The target was a cysteine methyltransferase from Actinomycetes.

Target sequence: MDEDYVEAVLALVEQVPPGRVTTYGAIARLVGTAGPRQVGQVMALHGDAVPWWRVVHADGRPATCHDGTALKHLRAEGVPLTASGRVDVTPAR

Starting nanobody, numbered sequentially along the chain: QLQLVESGGGLVQAGGSMRLSCAASRNVRNIPMGWHRQAPGKQRELVAKILAKRTSYADSVKGRFTISRDNTKNTVYLQMNSLKVEDTAVYYCAASDLIEGRHYWGQGTQVTVSS

Backbone model:
């Protein structure tokens, strides 16, 4: 995996403030060279030091990487969640 | 908010070189930045973009233009070499907002390439 690609993905994630989210697709569109699945691979392998839990799927499902702990982080930051544990991603679209 | 101010445009002969600067009002290290241009009667088009260490270019400028960033000066540059008359346009600096999904734009700087 290209180091410069990893750095670009992680740089974008670092900009997401507490209580806000973005999507794998939004990141992929700004980086411009791969799809949301490759962004997910970066986050799983290299995302430990950035707020990886603030990146969710297009349908609002939280990330499953890092032992599935994303919901705990999202709740701690006050991100609204549906009864099914999804985030409203309309603002991030 | 983020403010962007372009400078460095002007008149240049074909084959010449010019460097544009885009001064940002705050640190833009992790912000996607780019240069766009709009020629008379045409739509605004992406010319070059930079995010972290990654750069990309429109095919029409590859090998002639270079985008770069000096994070100590919060400034993005566009070095334009081997200029052609068809490069004549207003050049705009842009920054992308990941959260709101919109661009911040500068006021633009005119570049005119004479034959």

All structures and binding effects described here were predicted by computation, and none was measured in a lab.

The first mutant changed asparagine 30 to glutamate in the binder's CDR1, where the asparagine lay against target Ala11 and Gln15 and hydrogen-bonded to Glu14. Predicted binding was reduced, so the starting design remained the incumbent. The model could not place the mutant reliably on the target. A likely cause was repulsion between the new carboxylate and target Glu14.

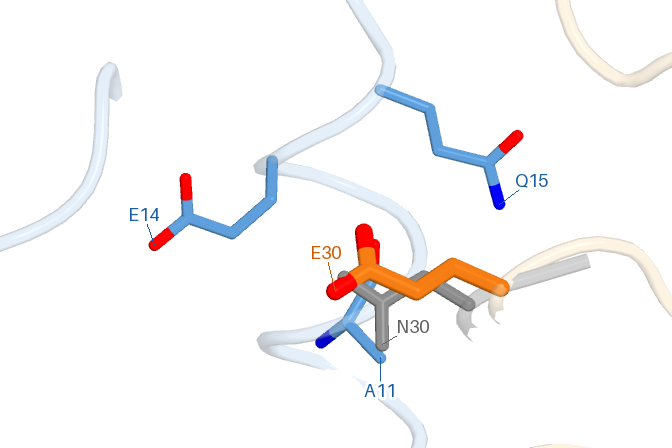
Binder asparagine 30 (gray) to glutamate (orange), with target Ala11, Glu14 and Gln15 in blue. These views use one predicted model apiece and draw its polar contacts as dashes; a bond that most other predictions lack is treated as absent in the text.

In CDR2, leucine 51 to aspartate replaced a side chain nestled among target Ala8, Leu12 and Val31. This mutant was less likely to bind, by the model. No dependable bound structure emerged, probably because burying a charge among hydrocarbon side chains strips away its water and offers no partner in return.

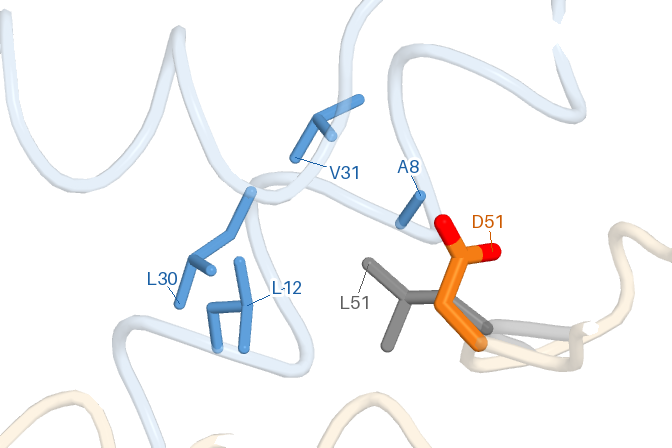
Leucine 51 to aspartate, with target Ala8, Leu12, Leu30 and Val31.

Arginine 54 to leucine, also in CDR2, removed a residue that formed a salt bridge with target Asp2, hydrogen-bonded to Thr33 and rested on Asp4, Tyr5 and Ala8. Predicted binding improved, and this mutant became the incumbent. Leucine kept the packing against Asp4, Tyr5 and Ala8 without the polar links, while binder Lys53 lost its salt bridge to target Glu7. Exposed salt bridges often contribute little, so a less flexible, nonpolar side chain may have covered this stretch of helix at lower cost.

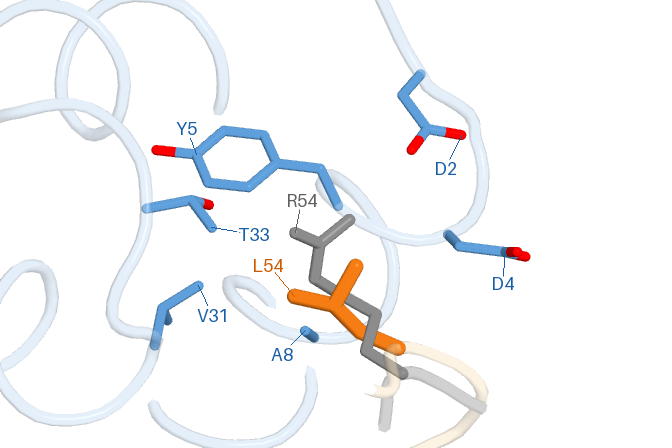
Arginine 54 to leucine, with target Asp2, Asp4, Tyr5, Ala8 and Thr33.

The binder's CDR3 met target Val16 and Pro17 through Ile99. Changing isoleucine 99 to tyrosine had a negative predicted effect. The ring retained only Pro17, binder Leu98 lost target Ala26, and binder Glu100 lost its salt bridge to target Arg20. Tyrosine was probably too bulky to fit without displacing its neighbors.

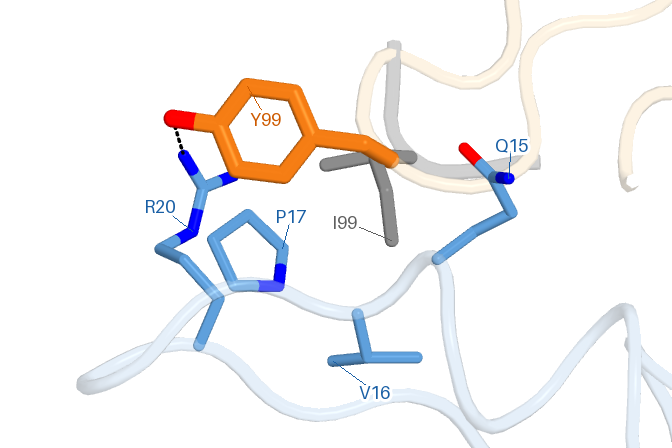
Isoleucine 99 to tyrosine, with target Gln15, Val16, Pro17 and Arg20.

Back in CDR1, asparagine 30 to tyrosine altered a residue that touched target Ala11 and Gln15 in the incumbent. The mutant was predicted to bind more weakly. Tyrosine stayed against Ala11, but a backbone hydrogen bond replaced the packing with Gln15, suggesting that a large ring could not sit as asparagine had.

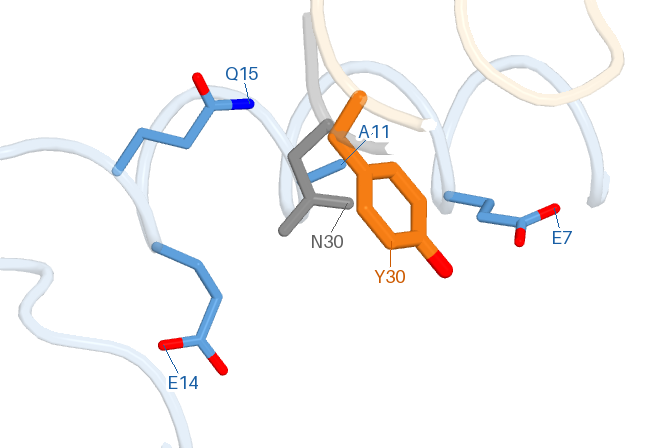
Asparagine 30 to tyrosine, with target Glu7, Ala11, Glu14 and Gln15.

Asparagine 30 to serine put a smaller side chain at the same spot beside target Ala11 and Gln15. Predicted binding was essentially unchanged, and the incumbent kept its asparagine. Serine preserved those contacts, so a small, neutral, polar residue seemed sufficient.

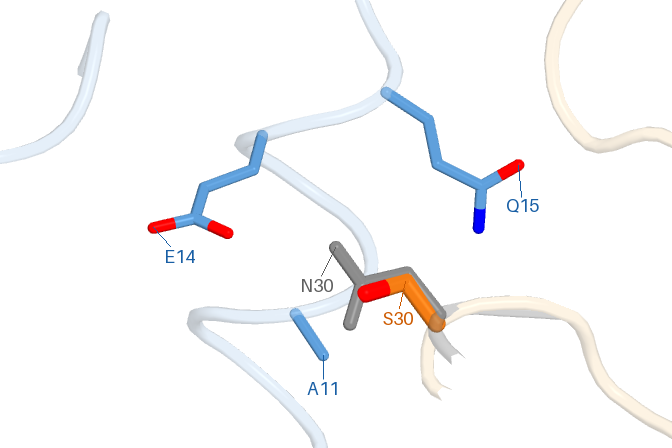
Asparagine 30 to serine, with target Ala11, Glu14 and Gln15.

Further along CDR1, proline 32 to glutamine replaced a ring that leaned on target Leu12 and Leu30. The predicted effect was about neutral, and proline stayed. Glutamine held on to target Leu30 and hydrogen-bonded to its backbone but gave up Leu12, while binder Leu51 lost target Val31. The new bond may have roughly offset the lost packing.

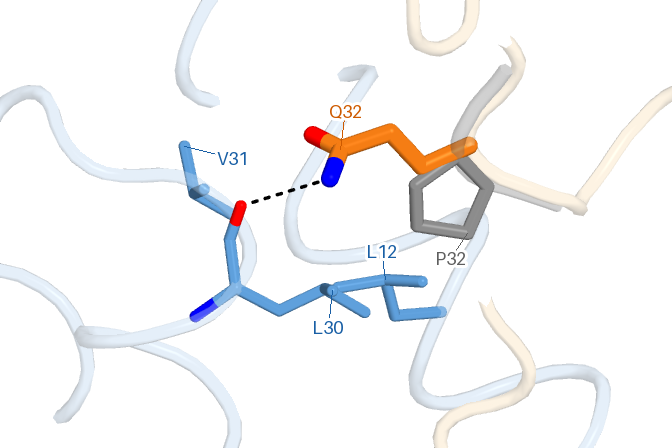
Proline 32 to glutamine, with target Leu12, Leu30 and Val31.

Leucine 51 to phenylalanine enlarged the CDR2 residue facing target Ala8, Leu12 and Val31. Predicted binding fell. The ring touched Ala8, Ala11 and Leu12, but binder Asn30 no longer nestled against target Ala11 and Gln15, and binder Ala52 left target Glu7. New hydrogen bonds involving backbone atoms linked binder Asn30 to target Gln15 and binder Lys49 to target Arg29. The extra bulk apparently shifted the nanobody into a poorer fit.

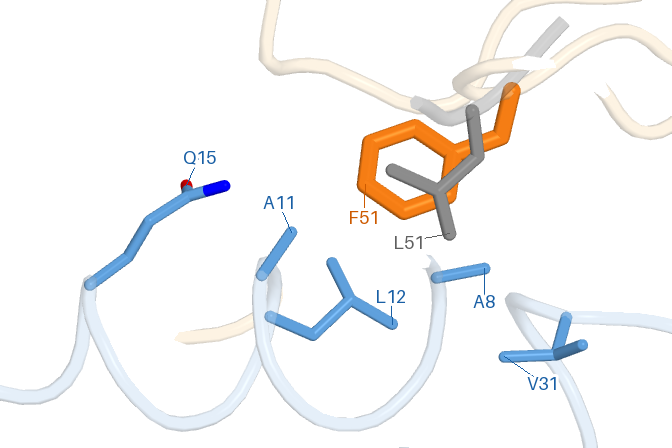
Leucine 51 to phenylalanine, with target Ala8, Ala11, Leu12 and Val31.

The binder's own Arg29, in CDR1, had no consistent contact with the target. With arginine 29 changed to tyrosine, the design was predicted to bind more tightly, and the mutation joined Leu54 in the incumbent. Tyrosine lay against target Glu7 and hydrogen-bonded to it. The gain plausibly came from extending the interface without disturbing existing contacts.

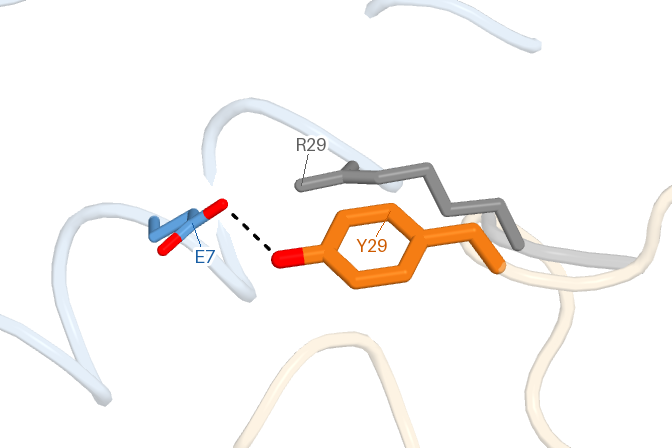
Arginine 29 to tyrosine, with target Glu7.

Alanine 52 to tyrosine changed a CDR2 residue that also touched target Glu7. By the model, this mutant was far less likely to bind. Tyr52 still reached Glu7, but binder Tyr29 lost its hydrogen bond there, and binder Asn30 lost its packing with target Ala11 and Gln15. The backbone bonds to target Gln15 and Arg29 seen with Phe51 reappeared. There was probably too little room for a ring here without dislodging CDR1.

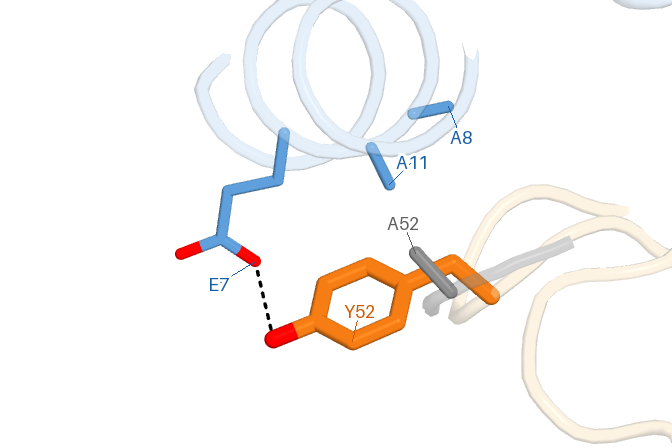
Alanine 52 to tyrosine, with target Glu7, Ala8 and Ala11.

Next came asparagine 30 to aspartate, which kept nearly the same shape at the CDR1 contact with target Ala11 and Gln15. The predicted effect was negative. Aspartate remained on Ala11 and met Gln15 through a backbone hydrogen bond instead of packing. As with glutamate, a negative charge near target Glu14 was the likely problem.

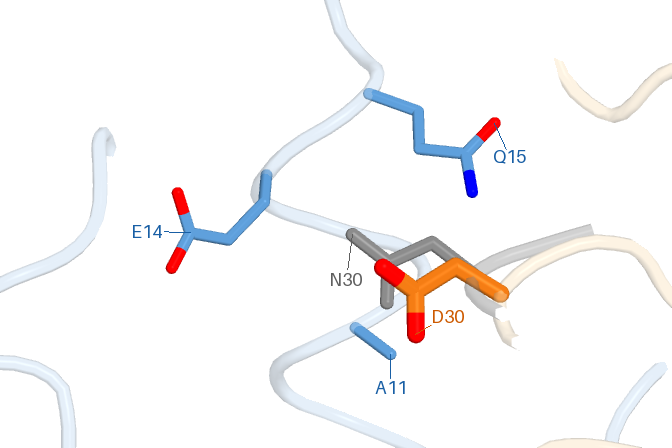
Asparagine 30 to aspartate, with target Ala11, Glu14 and Gln15.

In CDR3, leucine 98 to phenylalanine swapped a side chain surrounded by target Leu12, Thr22, Ala26, Ile27 and Leu30. Weaker binding was predicted. Phenylalanine kept Leu12 and Leu30 but exchanged the rest for Gln15 and Val16. Binder Pro32 lost target Leu30, although binder Ile99 gained a backbone hydrogen bond to target Arg20. The flat ring seemed unable to fill this mostly nonpolar pocket as branched leucine had.

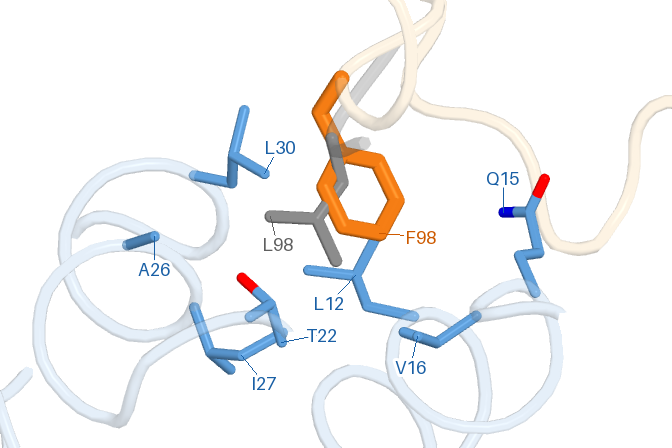
Leucine 98 to phenylalanine, with target Leu12, Gln15, Val16, Thr22, Ala26, Ile27 and Leu30.

Isoleucine 31 to leucine moved the branch point of a CDR1 side chain that only grazed target Gln15. Predicted binding was reduced. Leucine made no lasting target contact, and binder Lys53 came to rest on target Glu7. These small contact changes did not explain the result.

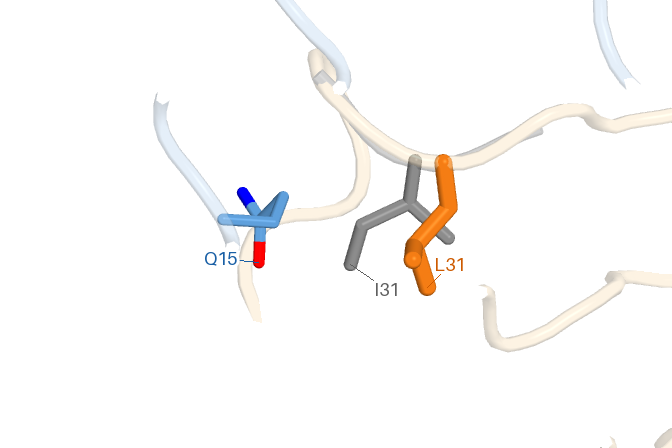
Isoleucine 31 to leucine, with target Gln15.

Leucine 51 to phenylalanine was then tried with Tyr29 present, in an incumbent whose Leu51 touched target Ala8 and Leu12. The predicted effect was strongly negative. The ring kept those partners, the backbone bonds to target Gln15 and Arg29 returned, and binder Lys53 formed a salt bridge with target Asp4. However, binder Asn30 again lost its packing, and Tyr29 lost its hydrogen bond to target Glu7. A similar shift may have cost more now that CDR1 had more to lose.

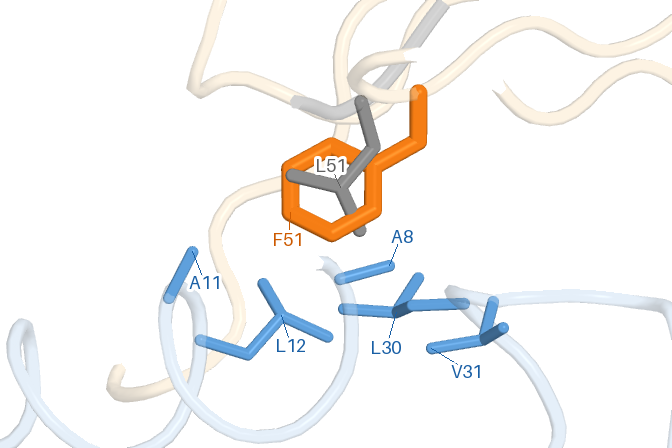
Leucine 51 to phenylalanine, with target Ala8, Ala11, Leu12, Leu30 and Val31.

Isoleucine 31 to tyrosine placed a ring where CDR1 had brushed target Gln15. The model rated this mutant less likely to bind. Tyrosine settled against Gln15, while binder Asn30 traded its own packing there for a backbone hydrogen bond, and binder Lys49 bonded to the backbone of target Leu30. Since leucine had also fared worse, isoleucine may have mattered mainly for the shape of the loop.

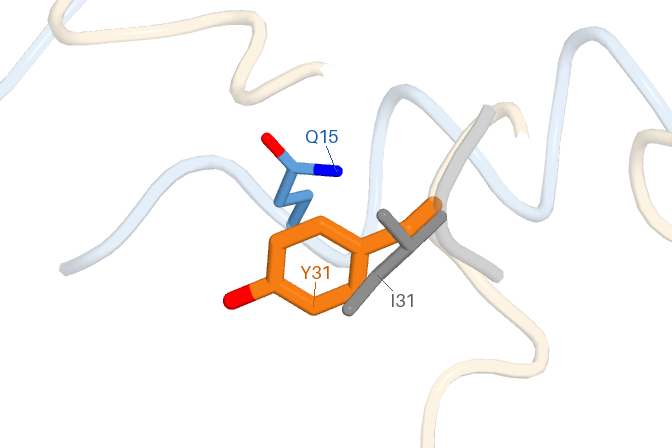
Isoleucine 31 to tyrosine, with target Gln15.

Isoleucine 99 to aspartate brought a charge to the CDR3 contact with target Val16 and Pro17. Predicted binding declined. Aspartate left those residues for a salt bridge with target Arg20, and binder Glu100 paired with target Arg29. Binder Leu98 slid from target Leu12 and Thr22 toward Gln15 and Val16, and binder Leu54 lost target Tyr5. The new charge pairs apparently could not repay the disrupted nonpolar packing.

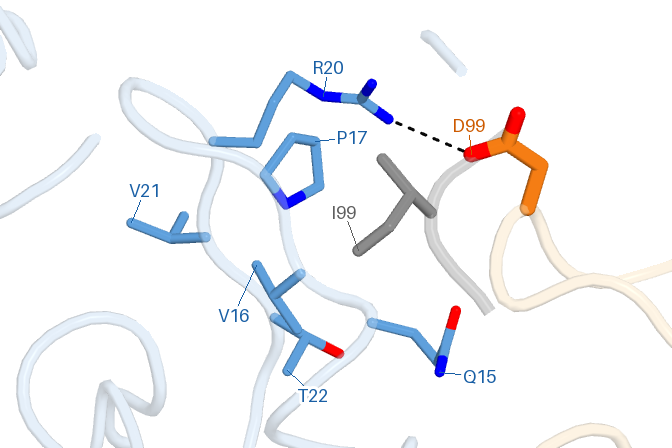
Isoleucine 99 to aspartate, with target Val16, Pro17, Arg20 and Thr22.

With isoleucine 99 to asparagine, the residue covering target Val16 and Pro17 became polar but uncharged. This mutant was predicted to bind more weakly. Asparagine only skimmed target Gln15, Pro17 and Arg20, and binder Leu98 lost target Ala26. That suggested losing hydrophobic contact here was costly even without adding a charge.

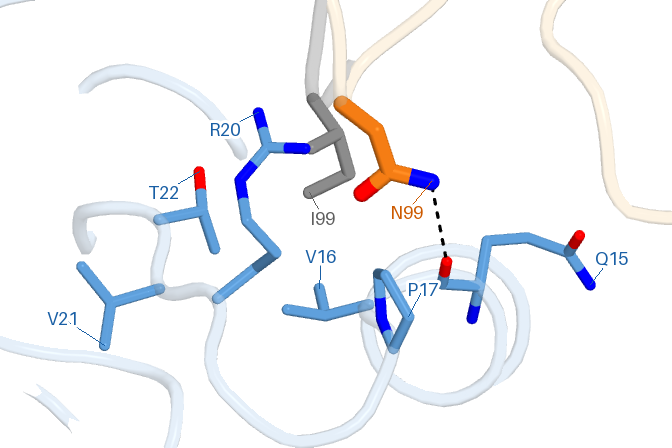
Isoleucine 99 to asparagine, with target Gln15, Val16, Pro17 and Arg20.

Isoleucine 99 to valine trimmed a carbon from the same side chain over target Val16 and Pro17. Predicted binding stayed about level, so the incumbent retained isoleucine. Valine sat against target Val16 and Arg20, and binder Ser96 picked up target Leu30. A compact, branched, nonpolar residue seemed to be what the site needed.

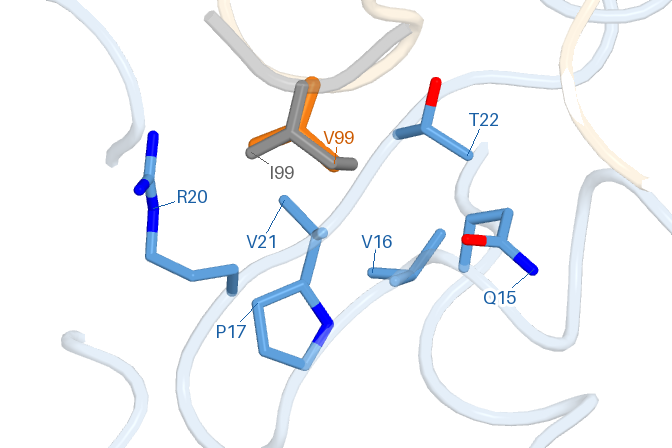
Isoleucine 99 to valine, with target Val16, Pro17 and Arg20.

In CDR2, lysine 53 to threonine replaced a long side chain that now rested against target Asp4. The predicted effect was positive, and the mutation was kept. Threonine hydrogen-bonded to Asp4, and its short side chain probably gave up less freedom of movement on binding than lysine had.

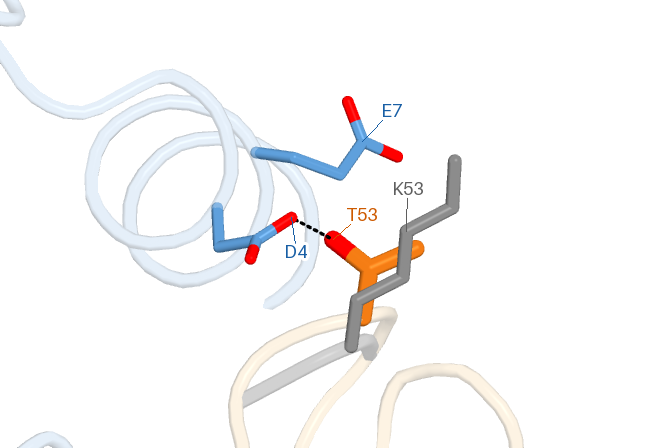
Lysine 53 to threonine, with target Asp4 and Glu7.

The best design overall combined arginine 29 to tyrosine, lysine 53 to threonine and arginine 54 to leucine. Its predicted binding was greatly improved over the start, and its interface was modelled with confidence.

Final sequence: QLQLVESGGGLVQAGGSMRLSCAASRNVYNIPMGWHRQAPGKQRELVAKILATLTSYADSVKGRFTISRDNTKNTVYLQMNSLKVEDTAVYYCAASDLIEGRHYWGQGTQVTVSS

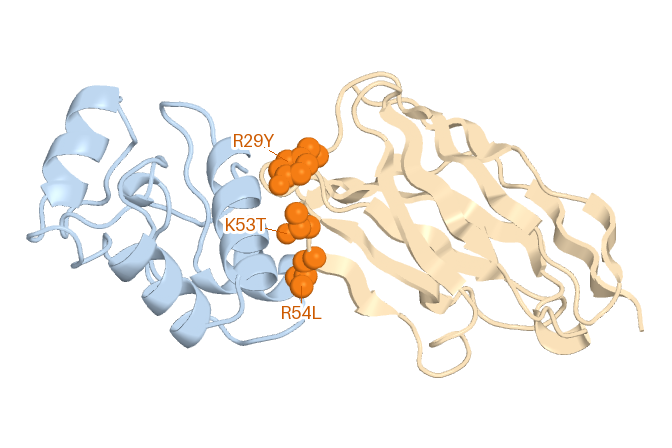
The whole final complex, with the target pale blue, the binder pale orange and the side chains that differ from the start as orange spheres.

Taken together, the predictions favored a binder that covered the target's nonpolar surface with medium-sized aliphatic side chains. Binder Leu98 filled the pocket formed by target Leu12, Thr22, Ala26, Ile27 and Leu30. Binder Leu51 covered target Ala8 and Leu12, and binder Leu54 lay along target Asp4, Tyr5 and Ala8. Position 99 suited isoleucine or valine beside target Val16, while position 32 accepted proline or glutamine against target Leu30.

Around that core, the model preferred neutral hydrogen-bonding residues facing the target's acidic helix: tyrosine at binder position 29 for Glu7, threonine at 53 for Asp4, and asparagine or serine at 30 near Ala11, Glu14 and Gln15. Binder Ala52 and Ile31 outperformed the replacements tried. Binder Glu100 paired with target Arg20 in the final design, though it was never mutated to test its worth.

The predictions argued against acidic residues at binder positions 30, 51 and 99, asparagine at 99, leucine at 31, and the aromatic rings tried at 30, 31, 51, 52, 98 and 99. A ring helped only at position 29, which had made no steady contact before. Elsewhere, new hydrogen bonds and salt bridges brought no predicted gain when they came at the expense of the surrounding packing.